# Exploring an antibody interface on a PTS EIIA domain

A helical phenylalanine marks one end of this site on the PTS EIIA type-4 domain-containing protein. From there, the surface runs across a hydrophobic stretch of helix to an acidic, polar edge. The binder is an antibody Fv. Nothing here is measured in a lab: the structures are predictions, and each outcome is computed from them.

Target sequence: MNKTKVIVITHGDLVNGLIKTCEMFAGKLSDTYGISVQPGDTIEKIAQQLEEIVINNEGVEFIICVDILGGTPFNVACLQKKKNSNIHIITGVNLPILLFLSLERDSYSTINEMKDCLMSEIQNSIKFV

Starting Fv: VH: EVQLLESGGGLVQPGGSLRLTCATSGFYFFIQIMSWVRQAPGKGLEWVSSYRGLVSKTYYADSVKGRFTISRDNSKSTLSLHMNSLRAEDSALYFCAKLMRLRYRGVAIDSWGQGTLVTVSS VL: DIQMTQSPSTLSASVGDRVTITCRASQSIYKRLAWYQQKPGKAPKLLIYTASKLYSGVPSRFSGSGSGTEFTLTISSLQPDDFATYYCQHGYNAILTFGQGTKVEIK

In silico complex, binder last:
Amino acid sequence: MNKTKVIVITHGDLVNGLIKTCEMFAGKLSDTYGISVQPGDTIEKIAQQLEEIVINNEGVEFIICVDILGGTPFNVACLQKKKNSNIHIITGVNLPILLFLSLERDSYSTINEMKDCLMSEIQNSIKFV
Amino acid sequence: EVQLLESGGGLVQPGGSLRLTCATSGFYFFIQIMSWVRQAPGKGLEWVSSYRGLVSKTYYADSVKGRFTISRDNSKSTLSLHMNSLRAEDSALYFCAKLMRLRYRGVAIDSWGQGTLVTVSS
Amino acid sequence: DIQMTQSPSTLSASVGDRVTITCRASQSIYKRLAWYQQKPGKAPKLLIYTASKLYSGVPSRFSGSGSGTEFTLTISSLQPDDFATYYCQHGYNAILTFGQGTKVEIK
């Protein structure tokens, strides 16, 4: 499998909390980047921040984790995906998702195998009890 | 401080059963890859079984498949090995092991318990 | 299945000697190799991981090298504390395979 990088894009400080909390368990995260969308930020500003991460990284698969389907993080990620076939998007990011990506993503032979396993783990981690 | 303490070893007849337990502390148990490794008297190290914590997958050496079951209890931070249909060649010191995840999907054991002795004899 | 073969099985040496132990894999394991030290009656201890990386607290006289199928553990100047049995180990995902061990004895 090609080298993978993770980009977390959320409204507000959620991205910082998710990364810090994931690092409690997994240690310093390698190849993991955060983008925070603050009130007043334009889609163009966020798109530029994302572009700076994905440019000059040929042969890399990017997994972009966003908070809300249809929000600014999602729309920016989709714009980048139109330009770059190596962009993969997951919505509704949470701590189980980021833990899986940090600890397990490199255990798979293909990106599609990794995606299938991640979706299974999401189904197993979210329950009414 | 990482601590691993095995218990449950003993003398058992061939065909019998035994449950080993590893009490753990000093790390976040639920995400860890844990293993059992055994060593027969005067012999080398032999991997027995692993539990891959976050994704809850289990792995077994061919010599123990179908006879041994690895499990865990996250609420008590304990790893267990249920051993059935025991044979003389299962006699060994059984170590609980904590694995670290490495690049290239590698794993290595960064902490070992002191072991619990299993003797299978008539 | 991957098999790990160590050589020599036993090695006699004196304090101050340079000691080299070889581990061979039956197929390429890239750099997925670790080395352990074990003394009688004790649990093993990790020395080297990822073929060449020194584990925290391990003396710098220990070093590892290799990639693919052939790996070495070197002790640059043997100390009295280093008389022990050494194991190489391949590890992938959650599956481990050990070499048969090399006993380093006093000459």
């Amino acid at each position: 499998m090609n080298k993978t990088k993770v980009i977390v894009i959320t409204h507000g400080d959620l991205v910082n909390g998710l990364i810090k909390t994931c690092e409690m368990f997994a240690g310093k995260l390698s190849d993991t980047y955060g983008i925070s969308v603050q009130p007043g930020d334009t889609i163009e500003k966020i798109a530029q921040q994302l572009e700076e991460i994905v440019i000059n990284n040929e042969g890399v698969e990017f997994i972009i984790c966003v908070d809300i389907l249809g929000g600014t993080p999602f729309n920016v990620a989709c714009l980048q995906k139109k330009k770059n076939s190596n962009i993969h998007i997951i919505t509704g990011v949470n701590l189980p998702i980021l833990l899986f990506l940090s600890l397990e993503r490199d255990s798979y032979s293909t990106i599609n195998e990794m995606k299938d396993c991640l979706m299974s783990e999401i189904q197993n981690s979210i329950k009414f009890v | 401080e990482v601590q691993l303490l095995e218990s449950g070893g003993g003398l058992v007849q061939p065909g019998g059963s035994l449950r080993l337990t590893c009490a753990t502390s000093g790390f976040y148990f639920f995400i860890q890859i844990m293993s059992w490794v055994r060593q027969a008297p005067g012999k080398g190290l032999e991997w027995v079984s692993s539990y891959r914590g976050l994704v809850s997958k289990t792995y077994y050496a061919d010599s123990v498949k179908g006879r041994f079951t690895i499990s865990r209890d996250n609420s008590k931070s304990t790893l267990s090995l249920h051993m059935n249909s025991l044979r003389a060649e299962d006699s060994a010191l059984y170590f609980c092991a904590k694995l670290m995840r490495l690049r290239y999907r590698g794993v290595a054991i960064d902490s070992w318990g002191q072991g619990t002795l299993v003797t299978v004899s008539s | 299945d991957i098999q790990m073969t160590q050589s020599p099985s036993t090695l006699s040496a004196s304090v101050g000697d340079r000691v080299t132990i070889t581990c061979r894999a039956s197929q390429s394991i890239y750099k997925r190799l670790a080395w352990y030290q074990q003394k009688p009656g004790k649990a093993p201890k990790l020395l080297i991981y990822t073929a060449s990386k020194l584990y925290s607290g391990v003396p710098s006289r220990f070093s590892g090298s290799g990639s693919g199928t052939e790996f070495t553990l070197t002790i640059s100047s043997l100390q009295p504390d280093d008389f022990a049995t050494y194991y190489c180990q391949h590890g992938y995902n959650a599956i481990l395979t050990f070499g048969q061990g090399t006993k380093v004895e006093i000459k």

Numbering is sequential along each chain and follows no antibody scheme. Antibody residues are labelled heavy or light, and unlabelled residues belong to the target.

At the start, heavy Y28, heavy F30 and heavy I31 of CDR-H1 gather around F25. In CDR-H2, heavy L54 covers L99, F100 and L103, while heavy V55 lies against F100 and E104. Heavy R52 and heavy R101 form salt bridges with E104, and heavy R105 of CDR-H3 reaches along D106, S107 and Y108. Each design is built on, and compared with, the best so far, called the reference.

## Design 1

Heavy V55→S / heavy R105→K / light N93→G makes the Fv far less likely to bind, by the model. No reliable pose emerges, so only the old contacts offer clues. Serine probably covers F100 less well than valine, and lysine may not reproduce arginine's hydrogen bonds to the D106 and Y108 backbone. Light N93 only grazes S107 in the reference. The effects cannot be separated, and all are dropped.

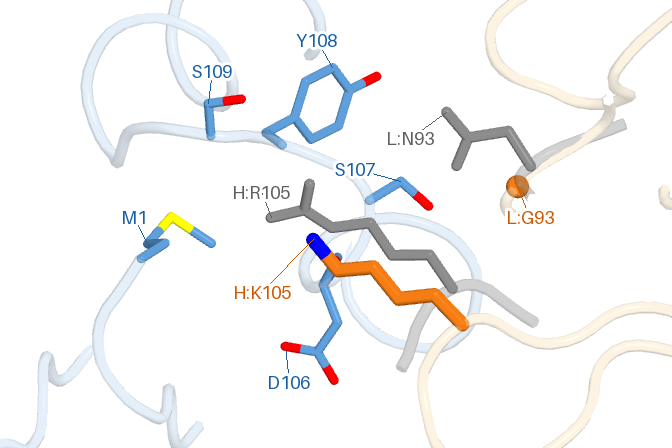
Heavy R105→K / light N93→G near target D106, S107 and Y108, with old side chains gray, new ones orange and target residues blue. Dashes in these pictures mark polar contacts in a single prediction; the discussion ignores those that don't recur across predictions.

## Design 2

With heavy R101→W, the model finds binding less likely. The arginine rests on L103 while pairing with E104. Tryptophan offers hydrophobic surface but no positive charge, so a lost salt bridge or awkward bulk could be responsible, though the variant cannot be placed with confidence. The starting Fv remains the reference.

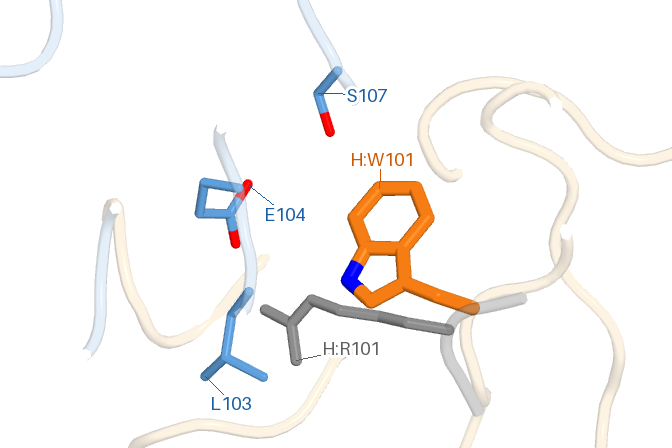
Heavy R101→W laid onto the earlier design's pose, beside target L103, E104 and S107.

## Design 3

Heavy Y28→F / heavy L54→Y / heavy R105→S is more likely to bind, by the model, and becomes the reference. Heavy F28 still lies against M24 and F25. Heavy Y54 retains the leucine's packing and adds a hydrogen bond to the P96 backbone. Heavy S105 keeps the bond to the D106 backbone but gives up arginine's other contacts, and heavy R52 loses its bond to S107. A ring on the hydrophobic helix and a smaller residue at the polar edge are both plausible contributors.

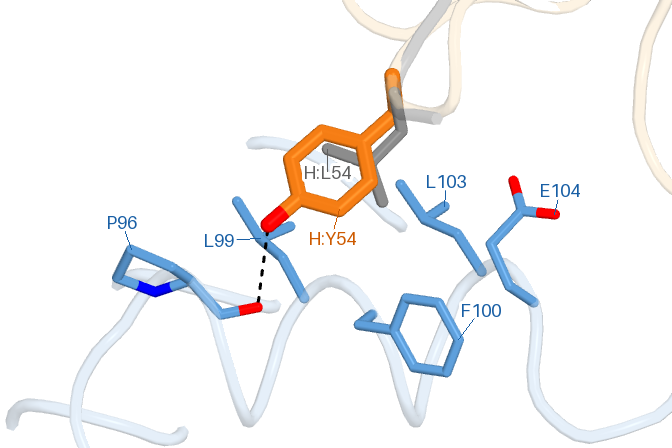
Heavy L54→Y among target P96, L99, F100 and L103.

## Design 4

Heavy I31→M / heavy G53→L / light N93→Q leaves the predicted chance of binding about the same. Methionine keeps L103 but loses F25, and heavy L53 finds no lasting contact. Meanwhile, light Q93 adds a hydrogen bond to the S107 backbone, and heavy F30 picks up L99. Gains and losses may cancel, and the reference is unchanged.

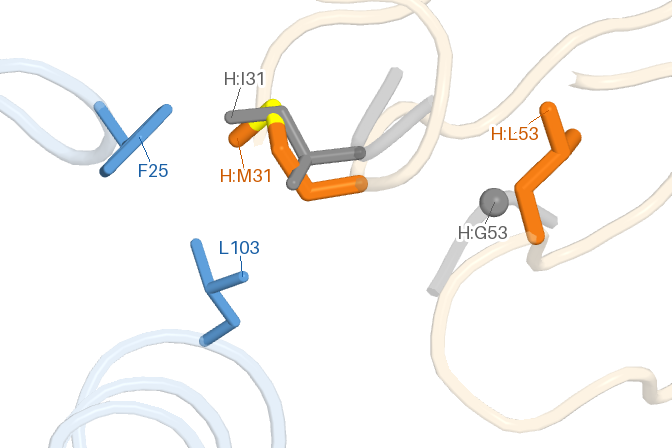
Heavy I31→M / heavy G53→L with target F25 and L103.

## Design 5

The model rates heavy F28→Y / heavy Y54→F / heavy S105→R as less likely to bind. Heavy Y28 keeps the same partners, while heavy F54 touches P96 but has no hydroxyl to bond with it. Heavy R105 again bonds to the Y108 backbone, and heavy R52 to S107, so restoring polar contacts is no guarantee of improvement. The missing hydroxyl or the long arginine could be the cost. None of these mutations is kept.

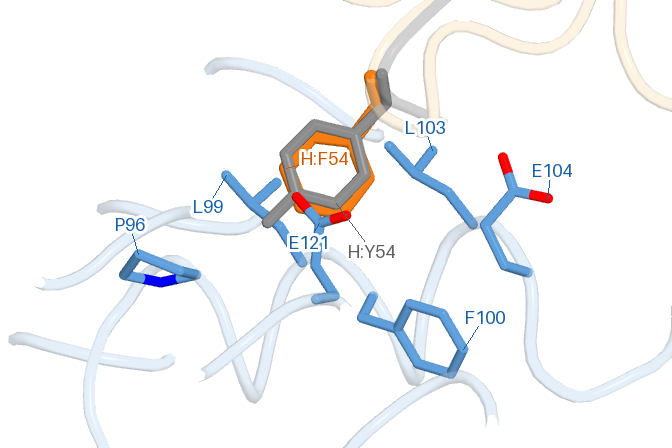
Heavy Y54→F beside target P96, L99, F100 and L103.

## Design 6

On its own, heavy F28→Y is about as likely to bind as the reference, by the model, and is not adopted. Tyrosine lets go of M24 but stays on F25, so either ring seems adequate. That points to heavy positions 54 and 105 as the source of the changes in designs 3 and 5.

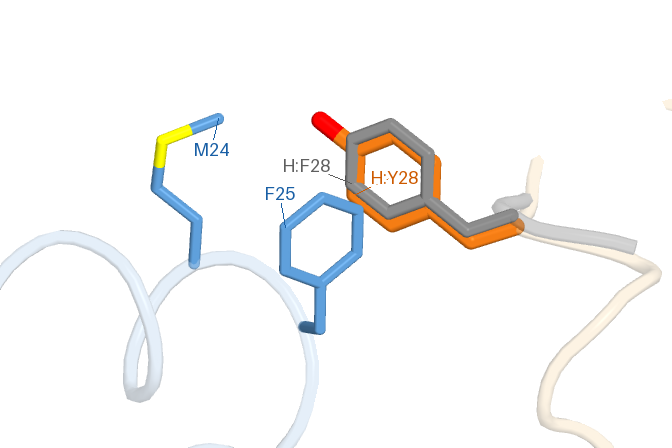
Heavy F28→Y next to target M24 and F25.

## Design 7

Heavy F28→Y / heavy F30→I / heavy G53→L makes binding more likely in the model, and all three mutations carry forward. The contacts hardly explain it. Heavy Y28 loses M24, heavy I30 loses F25, and heavy L53 has no persistent partner where glycine brushed E104. The only added contact is a hydrogen bond from light N93 to the S107 backbone.

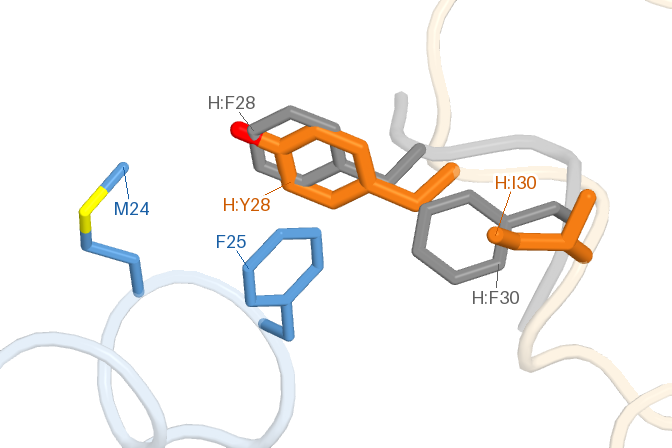
Heavy F28→Y / heavy F30→I with target M24 and F25.

## Design 8

The reversal heavy I30→F is more likely to bind, by the model, and gives the next reference. The ring recovers the packing against F25 that isoleucine lacks.

This Fv differs from design 6 only by heavy G53→L, which implies that the leucine helps despite making no consistent target contact. Replacing a flexible glycine may steady CDR-H2, a benefit perhaps masked by the accompanying mutations in design 4.

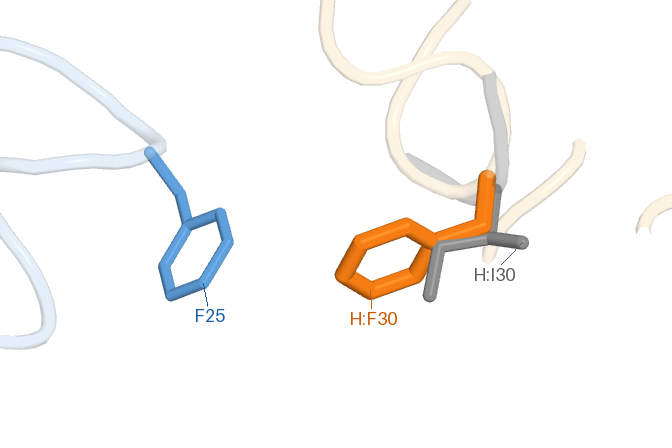
Heavy I30→F beside target F25.

## Design 9

After heavy F30→L, binding is predicted to be less likely, so phenylalanine stays. Like isoleucine, leucine fails to hold contact with F25. Hydrophobicity alone appears insufficient here, and the reach and flat face of an aromatic ring probably matter.

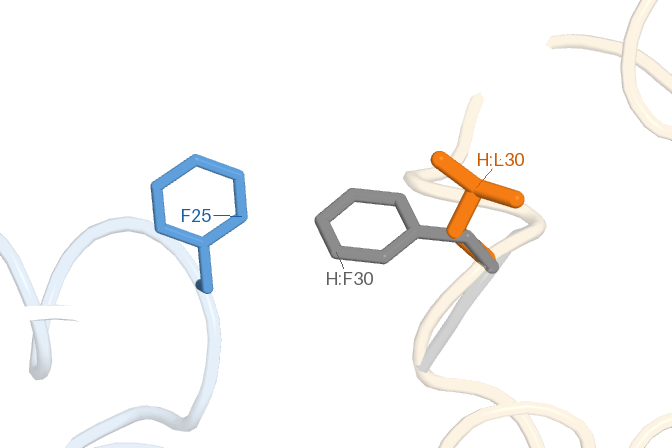
Heavy F30→L beside target F25.

## Design 10

Heavy Y28→R / heavy Y54→R / light N93→L is far less likely to bind, by the model, and is discarded. There is no trustworthy pose to inspect. The arginines bring charge to positions where rings cover F25 and the L99, F100 and L103 patch, while leucine has no polar side chain to offer the S107 backbone. Any of these mismatches could contribute.

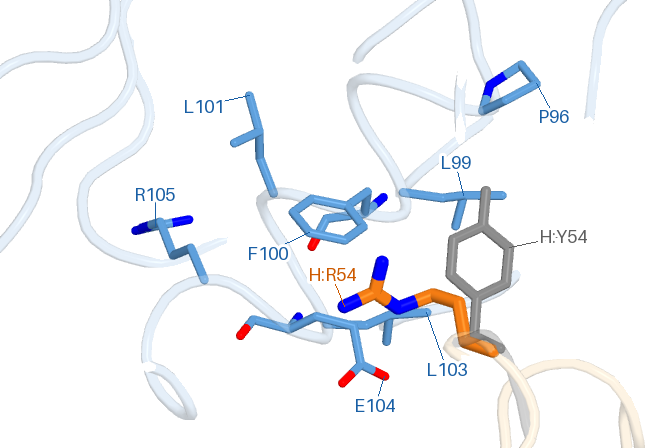
Heavy Y54→R laid onto the earlier design's pose, among target P96, L99, F100 and L103.

## Design 11

The single mutation heavy I31→Y leaves the Fv far less likely to bind in the model. Isoleucine touches both F25 and L103, linking the hydrophobic parts of the site. Tyrosine may be too large for that space, although without a dependable pose, crowding is only an inference. The reference keeps its isoleucine.

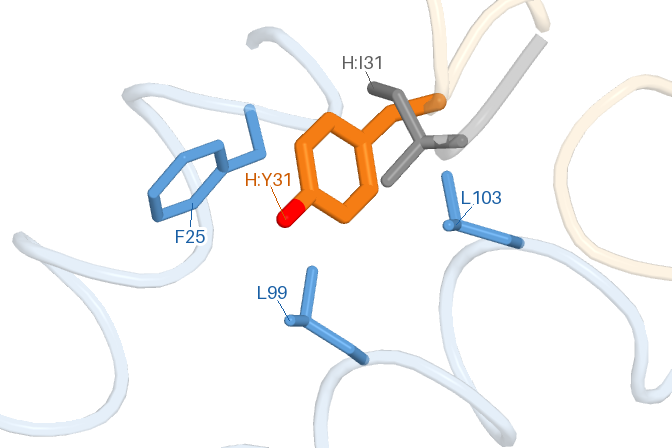
Heavy I31→Y with target F25, L99 and L103.

## Design 12

For heavy Y54→F / heavy S105→R / light A94→G, the model calls binding less likely, and the reference stands. Heavy F54 touches P96 but loses the hydrogen bond there, along with its packing on L103. Heavy R52 also loses a bond that it makes to the L103 backbone in the reference. Heavy R105 again reaches S107 and Y108, while light position 94 stays clear of the target before and after.

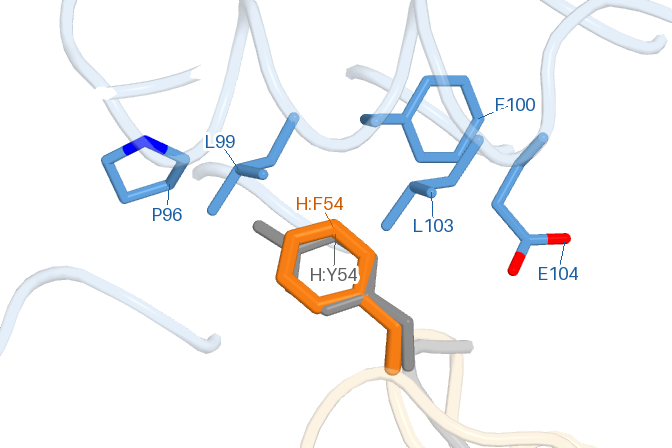
Heavy Y54→F near target P96, L99, F100, L103 and E104.

## Design 13

Taken alone, heavy Y54→F makes little difference to the predicted likelihood of binding, and tyrosine is retained. The ring still covers L99 and F100, so the P96 hydrogen bond and L103 contact look dispensable. Suspicion for designs 5 and 12 therefore falls on their other shared mutation, heavy S105→R, though it is never tested alone.

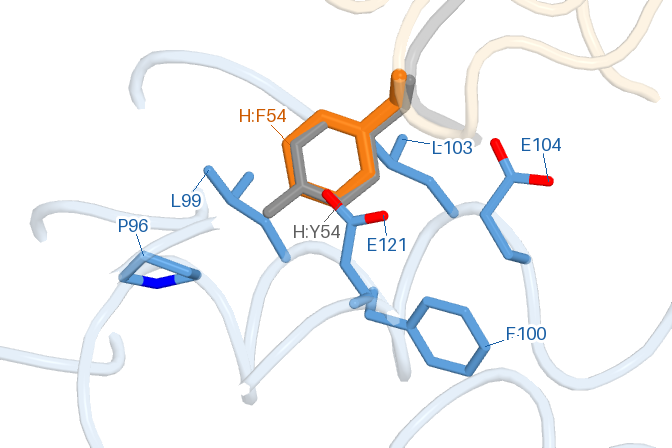
Heavy Y54→F with target P96, L99, F100, L103 and E121.

## Design 14

Heavy Y28→F / heavy I31→L / heavy R101→E makes binding far less likely, by the model, and is set aside. No convincing pose is found. Charge reversal is the obvious suspect, since glutamate should repel E104 where arginine pairs with it and also bonds to the L103 backbone. Leucine may fit differently between F25 and L103 as well, whereas the ring exchange matters little in design 6.

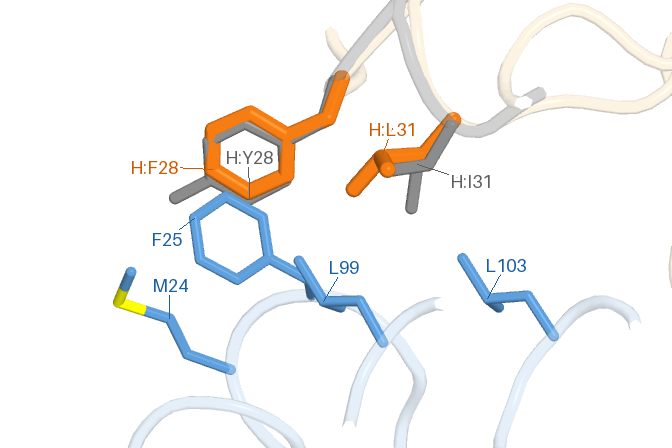
Heavy Y28→F / heavy I31→L with target M24, F25, L99 and L103.

## Design 15

With heavy Y28→I / heavy I31→D / light N93→H, the Fv is far less likely to bind in the model, and the reference holds. Heavy I28 still touches F25, but heavy D31 loses it and leaves a carboxylate against nonpolar L103. Light H93 rests on S107 without the backbone hydrogen bond, and heavy F30 gains L99. Charge in a hydrophobic spot is a plausible cause, but it is not isolated.

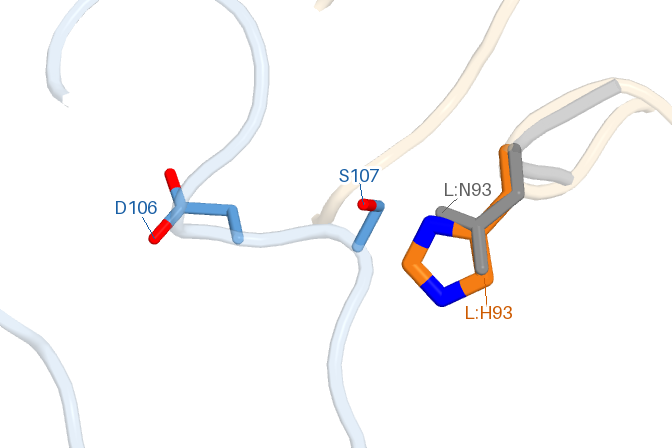
Light N93→H beside target D106 and S107.

## What this target wants from a binder

Design 8 is the best overall, differing from the start by heavy G53→L / heavy L54→Y / heavy R105→S. By the model, it is far more likely to bind than the starting Fv, although confidence in its interface is only moderate.

Final Fv: VH: EVQLLESGGGLVQPGGSLRLTCATSGFYFFIQIMSWVRQAPGKGLEWVSSYRLYVSKTYYADSVKGRFTISRDNSKSTLSLHMNSLRAEDSALYFCAKLMRLRYSGVAIDSWGQGTLVTVSS VL: DIQMTQSPSTLSASVGDRVTITCRASQSIYKRLAWYQQKPGKAPKLLIYTASKLYSGVPSRFSGSGSGTEFTLTISSLQPDDFATYYCQHGYNAILTFGQGTKVEIK

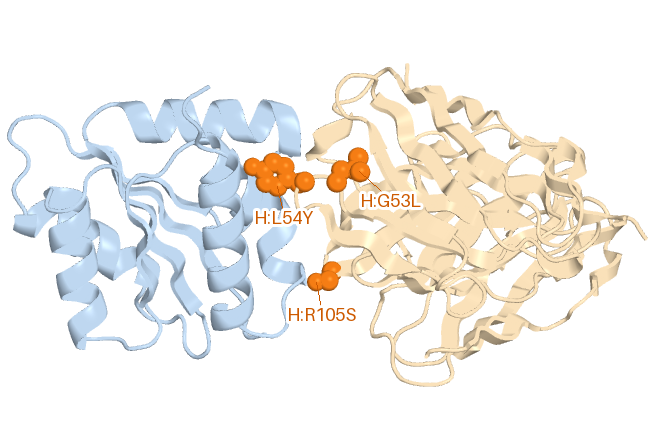
The whole final complex, with the target pale blue, the binder pale orange and side chains that differ from the start as orange spheres.

Around F25, the predictions favor phenylalanine at heavy 30 and isoleucine at heavy 31, with either tyrosine or phenylalanine at heavy 28. Over L99 and F100, they favor an aromatic ring at heavy 54, its hydroxyl optional, supported indirectly by leucine at heavy 53. Heavy V55 adds packing on F100, E104 and E121, though its own contribution is not isolated.

At the acidic edge, the preferred models keep heavy R101 and the unvaried heavy R52 paired with E104. Small polar residues, heavy S105 and light N93, bond to the backbone of D106 and S107 respectively.

The predictions argue against leucine or isoleucine at heavy 30, tyrosine at heavy 31 and tryptophan at heavy 101. More tentatively, from combined mutations, they discourage charge facing the hydrophobic patch, an acid opposite E104 and arginine at heavy 105, despite its extra contacts.